# Fitting a helical minibinder to a GIY-YIG nuclease family protein

A surface that mixes exposed hydrophobic side chains with charged ones poses a double problem: a binder must cover the nonpolar patches without stranding the charges between them. The target here, a GIY-YIG nuclease family protein from Paenibacillus, presents such a surface, with phenylalanines, valines and a tyrosine lying among arginines and glutamates.

Target sequence: MEQERVIGVYEVTNTKNGRVFVGSSSNMNGAWSRARFELGFGVHPNKELQSDWKTYGADAFEFQVADQLKLKDKLRHDYKDVLDLTGEGEAARKMRDLRKDAIKLEEKWLELLREQGKNVYNK

Starting binder, 87 residues: MEKLDVVEELIDILVKRKPSLKTELKMYFSEFKKAYKNGDIEGMQKPMKKFLLIELSLKKGNEDPQTIELAEEIVDILLEVYNEMVQ

Computed backbone of the complex, before any changes:
């Protein structure tokens, strides 16, 4: 079974106070599940988001894909293909460049939210 | 299981880059596999948490991107396996 890999920027919004966490992912299909796993185990790297998760509960939070990279070629997200993406070859270097682009997009999105006066979890 | 075979290969690659992690990674992967084989959903959680903490530690330590990427992909696949069993 094949799925298209989506690379980009997501938001986790606390609907009770409007505060937003902005992240980037090279594996967007799993990004929310990963975030919920981190938050559920109390090990999310953002301590203020982690604290609010405990205070408001999981049902208070919403996930949204904010933006994604436009890819020339479709990237498969298949666990069999992961080894090609993590090594030293051309595919791995291309993936690392895309990850850098996603981080830049995250920074742009975070700056946009701050300019709008939004309260963010990001430092 | 094909997903867990990929995880084993990724762990071997990560250990080559960070030999100090060999015992810990092998131990928690073995623990994960045992819990998975026995259908022990809660028993899978501790090793997954340990892999995630190792990933976060590598990021905090500013390890090279390839090492961090290996750790991230391992966690992603373990989480896929976990979520499939929970469903």
């Amino acid at each position: 079974m094949e799925q298209e890999r989506v690379i980009g920027v997501y938001e986790v919004t606390n609907t009770k106070n409007g505060r937003v966490f902005v992240g980037s992912s090279s594996n967007m299909n799993g990004a929310w599940s990963r975030a919920r796993f981190e938050l559920g185990f109390g090990v999310h790297p953002n301590k203020e988001l982690q604290s609010d998760w405990k205070t408001y509960g999981a049902d208070a939070f919403e996930f949204q894909v904010a933006d994604q990279l436009k890819l020339k070629d479709k990237l498969r997200h298949d666990y069999k293909d992961v080894l090609d993406l993590t090594g030293e070859g051309e595919a791995a270097r291309k993936m690392r460049d895309l990850r850098k682009d996603a981080i830049k997009l995250e920074e742009k999105w975070l700056e946009l939210l701050r300019e709008q006066g939004k309260n963010v979890y990001n430092k | 299981m094909e997903k867990l075979d990929v995880v084993e290969e990724l762990i071997d690659i990560l250990v080559k880059r960070k030999p100090s992690l060999k015992t810990e990674l092998k131990m928690y992967f073995s623990e994960f596999k045992k819990a998975y084989k026995n259908g022990d959903i809660e028993g899978m959680q501790k090793p997954m948490k340990k892999f995630l903490l190792i990933e976060l530690s590598l990021k905090k330590g500013n390890e090279d991107p390839q090492t961090i990427e290996l750790a991230e992909e391992i966690v992603d696949i373990l989480l896929e396996v976990y979520n499939e069993m929970v469903q």

Binder helix 1 lies against the target's Tyr79, Val82 and Leu83, helix 3 covers its Phe37, Phe41 and Val43, and helix 4 runs past its Arg34, Arg96 and Arg99. All structures and binding effects here are model predictions, and experiments might show otherwise. Every swap is made in the binder and judged against the current lead, initially the starting design.

## 1. K3R, E55R and E73N

Binder Lys3 rests on target Tyr79, and binder Glu55 pairs with target Arg34 while lying near target Glu38. Binder Glu73 forms salt bridges with the target's Arg5 and Arg99 and touches its Val82 and Thr86. The triple variant shows poorer predicted binding and is set aside.

Arg3 keeps the tyrosine contact. Arg55 pairs with the target's Glu38 but faces the like charge of its Arg34, and Asn73 retains only target Val82. The charge reversal may be costly, though no swap is isolated.

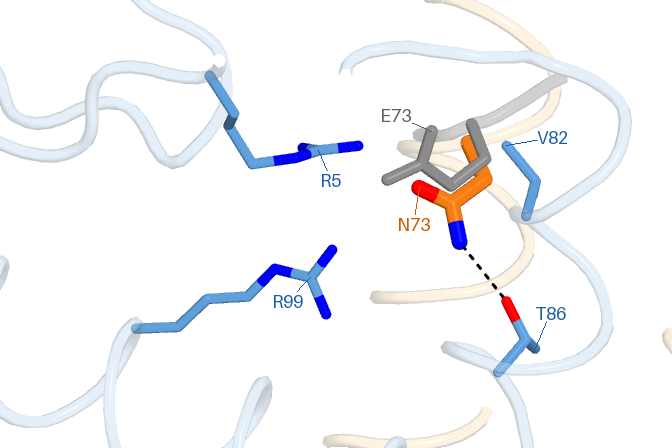
E73N, with the old side chain in gray, the new one in orange, and target Arg5, Val82, Thr86 and Arg99 in blue. In every panel, a dashed line is a polar contact in that particular model; the text goes by what most predictions agree on, which may be fewer bonds.

## 2. Q66V

Binder Gln66 hydrogen-bonds to target Glu88 and lies against target Arg96. The Q66V variant shows essentially unchanged binding to the target in the model, so the current lead stands.

Valine keeps the arginine contact but cannot make the hydrogen bond. That bond probably adds little, as is common where water competes for polar groups.

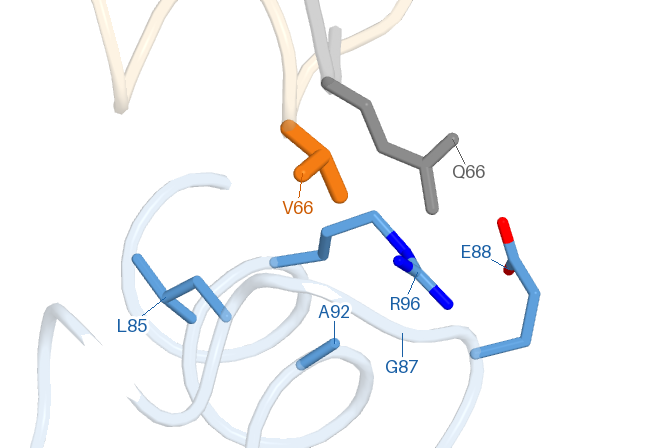
Q66V beside target Glu88 and Arg96.

## 3. Q66W

The same glutamine, between target Glu88 and Arg96, now becomes tryptophan. Predicted affinity following Q66W, with the current lead as reference, is about maintained, and the swap is not kept.

The indole settles on target Leu85 and Thr86 instead. Small, large and polar side chains all fare alike, suggesting an undemanding position.

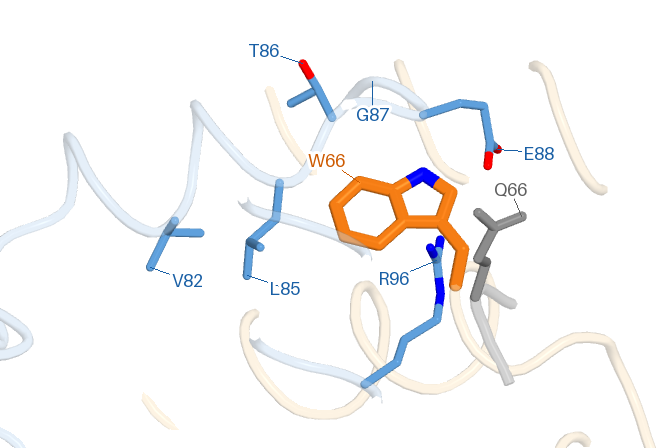
Q66W with target Leu85, Thr86, Glu88 and Arg96.

## 4. V6I, E55Q and D76P

Binder Val6 touches target Tyr79. Binder Glu55 and Asp76 both form salt bridges with target Arg34, and Asp76 also hydrogen-bonds to target Asn27. This variant shows far poorer predicted binding and is dropped.

Ile6 additionally reaches target Lys80. Gln55 holds Arg34 by a hydrogen bond only, and Pro76 scarcely meets it. Losing both acids is a plausible cause, as is placing proline, which lacks a backbone NH, within helix 4.

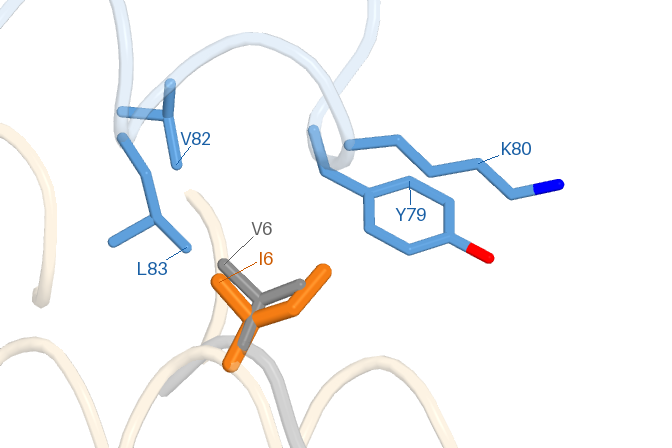
V6I near target Tyr79, Lys80, Val82 and Leu83.

## 5. E55W, L56W and V75Q

Binder Glu55 and Val75 both contact target Arg34, by charge and by packing respectively, while binder Leu56 sits on target Pro45. The variant shows greatly reduced binding to the target in the model and is discarded.

Trp56 stays on the proline, but Trp55 finds no stable partner and Gln75 only grazes target Phe37. Arg34 again loses neighbors, which may explain the decline, although two adjacent indoles could also be hard to accommodate.

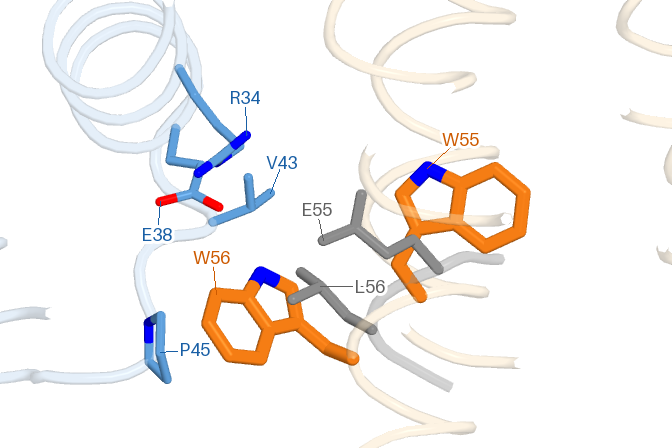
L56W and E55W with target Arg34, Glu38, Val43 and Pro45.

## 6. L79I

Binder Leu79, in helix 4, lies against target Ser33, Arg34 and Phe37. Predicted affinity following L79I increases, and this variant becomes the current lead.

Isoleucine gives up Ser33 and keeps the other two. Nearby, binder Met48 gains target Phe41 and binder Tyr82 gains target Phe37, while binder Leu52 leaves Phe37. Because the swap changes shape at constant size, the benefit probably comes from better nesting around the aromatic patch.

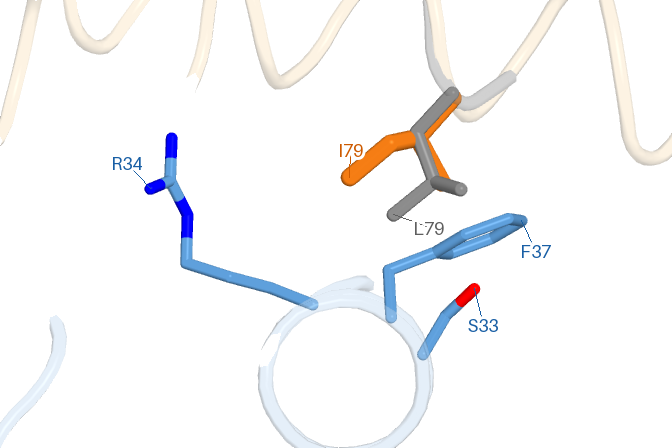
L79I against target Ser33, Arg34 and Phe37.

## 7. L52I, L53M and I79R

Binder Leu52 touches target Glu38 and Val43, binder Leu53 shares that valine, and binder Ile79 covers target Arg34 and Phe37. This variant shows much poorer predicted binding, leaving the current lead in place.

Ile52 contacts target Phe37, Phe41 and Val43, and Met53 stays on the valine. Arg79 hydrogen-bonds to target Ser33 but brings positive charge beside target Arg34, and binder Asp76 loses its bond to target Asn27. The new arginine is the likeliest culprit, though it is not tested alone.

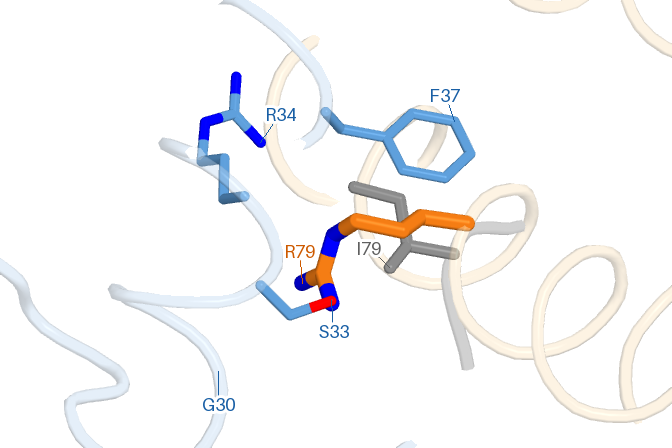
I79R with target Ser33, Arg34 and Phe37.

## 8. E9D

Binder Glu9, in helix 1, leans on target Leu83. The E9D variant shows about the same modelled binding to the target and is not adopted.

Aspartate preserves both the charge and the contact, so the extra methylene seems dispensable.

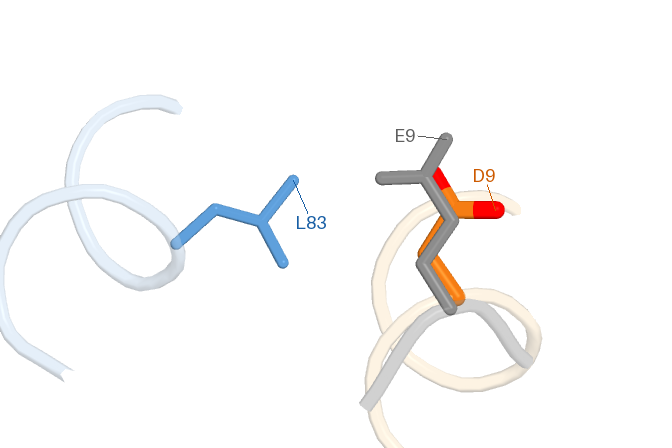
E9D next to target Leu83.

## 9. Y82F

Binder Tyr82 rests against target Phe37. Predicted affinity following Y82F is roughly maintained, and tyrosine stays.

Phenylalanine makes the same contact, implying that the hydroxyl contributes little.

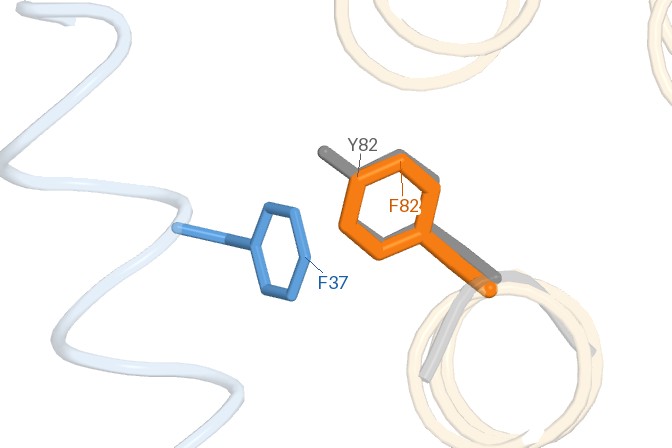
Y82F beside target Phe37.

## 10. P65L

Binder Pro65, in helix 4, only brushes target Arg96. The P65L variant shows virtually unchanged predicted binding, and the current lead stands.

Leucine makes fuller contact with the arginine, but this added packing is apparently too minor to matter alone.

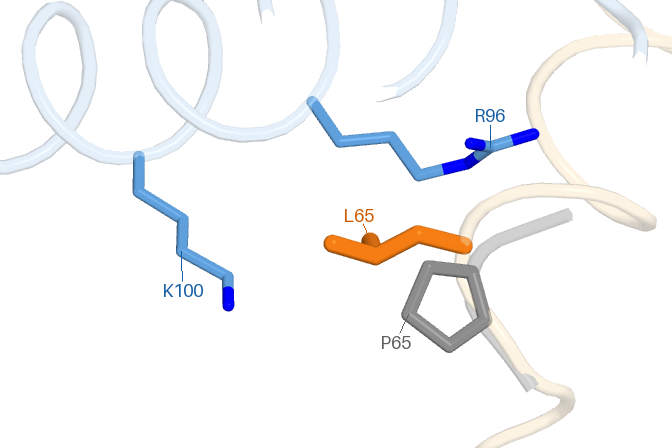
P65L near target Arg96 and Lys100.

## 11. L10E, D76E and I79L

Binder Leu10 covers target Val82 and Leu83, binder Asp76 links target Asn27 and Arg34, and binder Ile79 meets target Arg34 and Phe37. The variant shows sharply reduced binding to the target in the model and is dropped.

The binder shifts on the target. Glu10 moves to target Leu85, and helix 1 loses further contacts with target Tyr79, Leu83 and Glu88. Glu76 keeps Asn27 but pairs with target Arg5 instead of Arg34. Leu79 retains its partners while undoing an earlier gain. A charge placed on a hydrophobic patch plausibly drives the shift, but all three swaps may contribute.

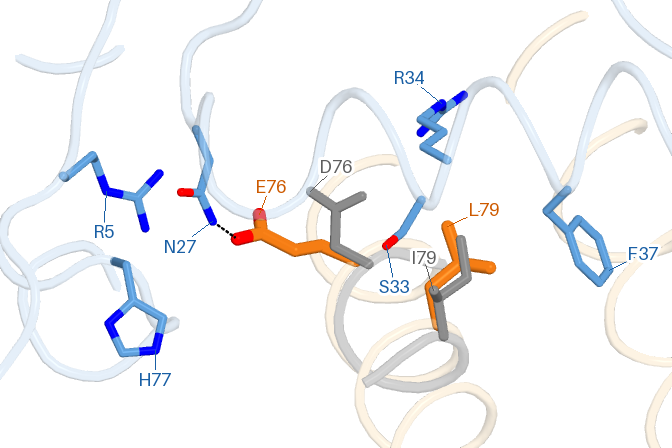
D76E and I79L with target Arg5, Asn27, Arg34 and Phe37.

## 12. M48Y

Binder Met48, in helix 3, spans target Phe37 and Phe41. Predicted affinity following M48Y decreases, so methionine stays.

Tyrosine touches both rings, but binder Leu52 loses target Val43. A rigid ring probably fits this space less well than a flexible chain and disturbs the neighboring packing.

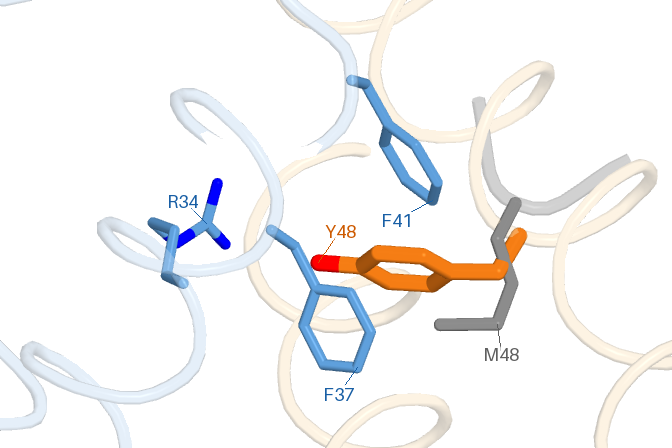
M48Y against target Phe37 and Phe41.

## 13. E72Q

Binder Glu72 makes a backbone hydrogen bond with target Arg34. The E72Q variant shows nearly unchanged predicted binding and is not carried forward.

The bond survives, as expected of one that does not rely on the side chain's charge.

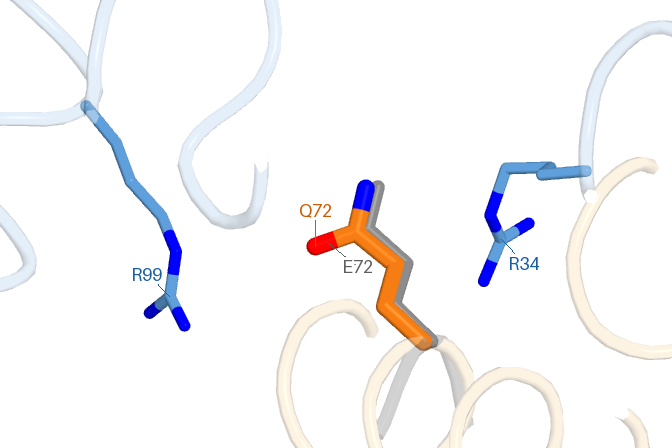
E72Q with target Arg34 and Arg99.

## 14. V6L

Binder Val6, in helix 1, touches target Tyr79. The V6L variant shows similar modelled binding to the target, and valine is retained.

Leucine reaches target Val82 and Leu83 as well. The contacts do not explain why this wider coverage brings no gain.

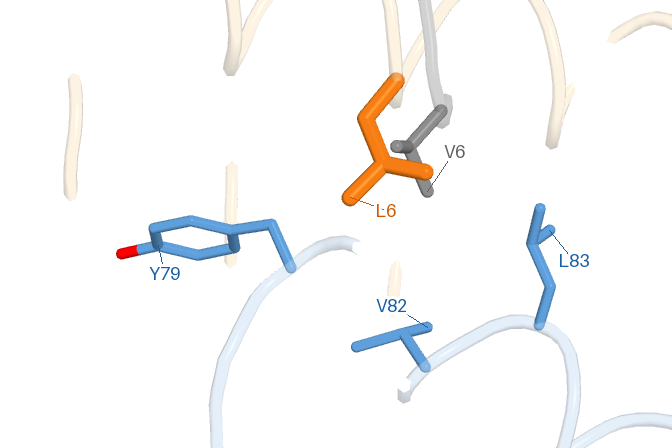
V6L with target Tyr79, Val82 and Leu83.

## 15. K3S

Binder Lys3 lies on target Tyr79. Predicted affinity following K3S is about maintained, and the current lead stands.

Serine still touches the ring, while binder Val6 gains target Leu83 and binder Leu10 loses target Val82. Neither length nor charge appears necessary at position 3.

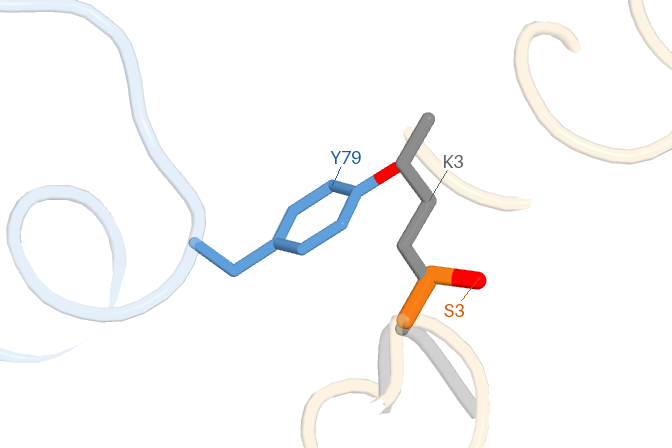
K3S beside target Tyr79.

## 16. K49L, L52W and E80F

Binder Lys49 rests on target Phe41, binder Leu52 touches target Glu38 and Val43, and binder Glu80 hydrogen-bonds to target His77. This variant shows poorer predicted binding and is set aside.

Leu49 moves to target Val43, and Phe80 trades the hydrogen bond for packing on target Tyr79. Trp52 adds target Phe37 and a hydrogen bond to Glu38, yet binder Leu53 and Tyr82 lose their contacts with that patch. The indole may crowd them out, although the other swaps could be responsible.

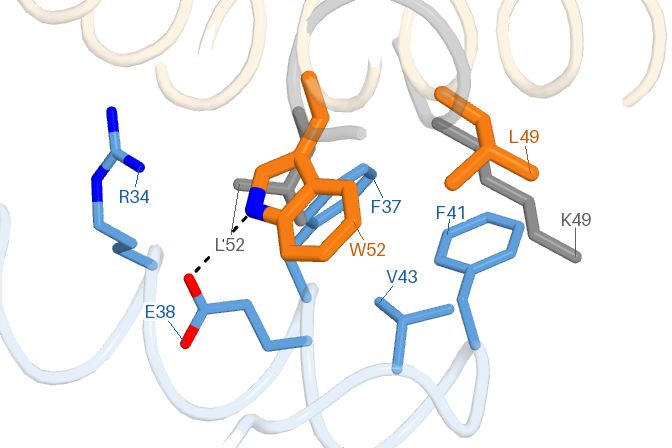
L52W and K49L with target Phe37, Glu38, Phe41 and Val43.

## 17. L52M, P65L and E73H

Binder Leu52 contacts target Glu38 and Val43, and binder Pro65 skims target Arg96. Binder Glu73 touches target Val82 and Thr86 and pairs with target Arg99. The variant shows improved binding to the target in the model and becomes the current lead, with all three swaps.

Met52 adds target Phe37 and Phe41 to its partners, and Leu65 lies on target Arg96 and Arg99. His73 keeps only Val82, so the salt bridge lost here, as with E73N, appears expendable. Since P65L alone makes little difference, methionine's flexible fit is an attractive explanation, but His73 or the combination could equally be responsible.

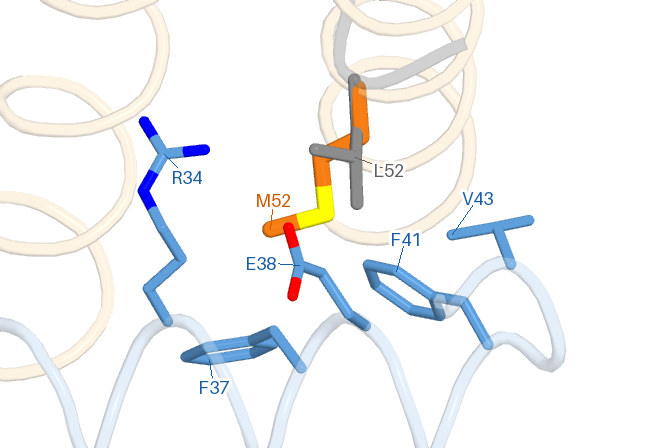
L52M among target Phe37, Glu38, Phe41 and Val43.

## 18. K3V, V6L and D76E

Binder Lys3 touches target Tyr79, binder Val6 touches target Tyr79 and Leu83, and binder Asp76 bonds to target Asn27 and Arg34. Predicted affinity following these swaps decreases, and they are not kept.

Val3 stays on the tyrosine and Leu6 adds target Val82. Glu76 barely reaches either former partner, and binder Glu72 and Val75 also lose Arg34. V6L and another swap at position 3 are each tolerated alone, so suspicion falls on D76E: the longer side chain probably misplaces the carboxylate.

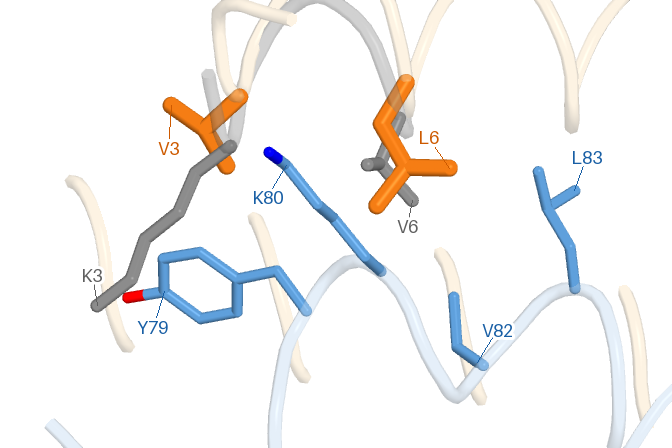
V6L and K3V with target Tyr79, Val82 and Leu83.

## What the target wants from a binder

The best design comes from variant 17 and carries L52M, P65L, E73H and L79I. It is predicted to bind better than the starting design, with a confidently modelled interface.

Final binder: MEKLDVVEELIDILVKRKPSLKTELKMYFSEFKKAYKNGDIEGMQKPMKKFMLIELSLKKGNEDLQTIELAEHIVDILIEVYNEMVQ

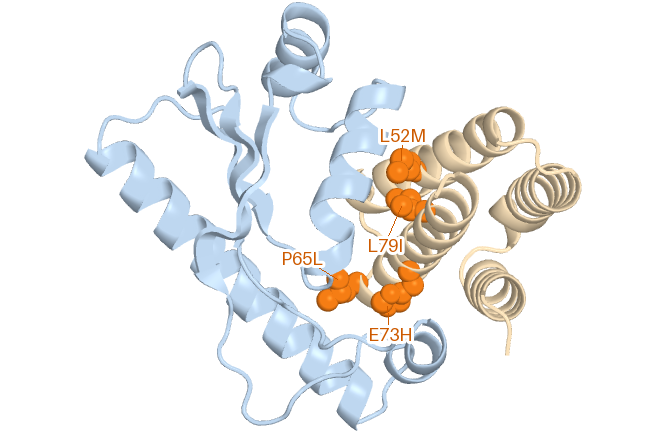
The final complex, with the target in pale blue, the binder in pale orange and side chains that differ from the start as orange spheres.

The predictions favor nonaromatic hydrophobic side chains at the heart of the patch formed by target Phe37, Phe41 and Val43: methionine at binder positions 48 and 52, and isoleucine at 79. Isoleucine at 79 is the only gain traced to a single swap. Either tyrosine or phenylalanine serves at binder position 82.

Around target Arg34, the predictions favor keeping binder Glu55, Val75 and Asp76, whose short side chain also reaches target Asn27. Every variant altering one of these fares worse, though always alongside other swaps. On similarly indirect evidence, binder Leu10 should stay hydrophobic against target Val82 and Leu83. Binder positions 3, 6, 9, 65, 66 and 72 tolerate the single swaps tried, and position 73 need not be acidic.

The changes to avoid, as modelled, are bulky rings at binder position 48 and probably 52, positive charge beside target Arg34, proline or glutamate at binder position 76, and charge at binder position 10. Extra contacts help little unless the surrounding packing and charge pairing can accommodate them.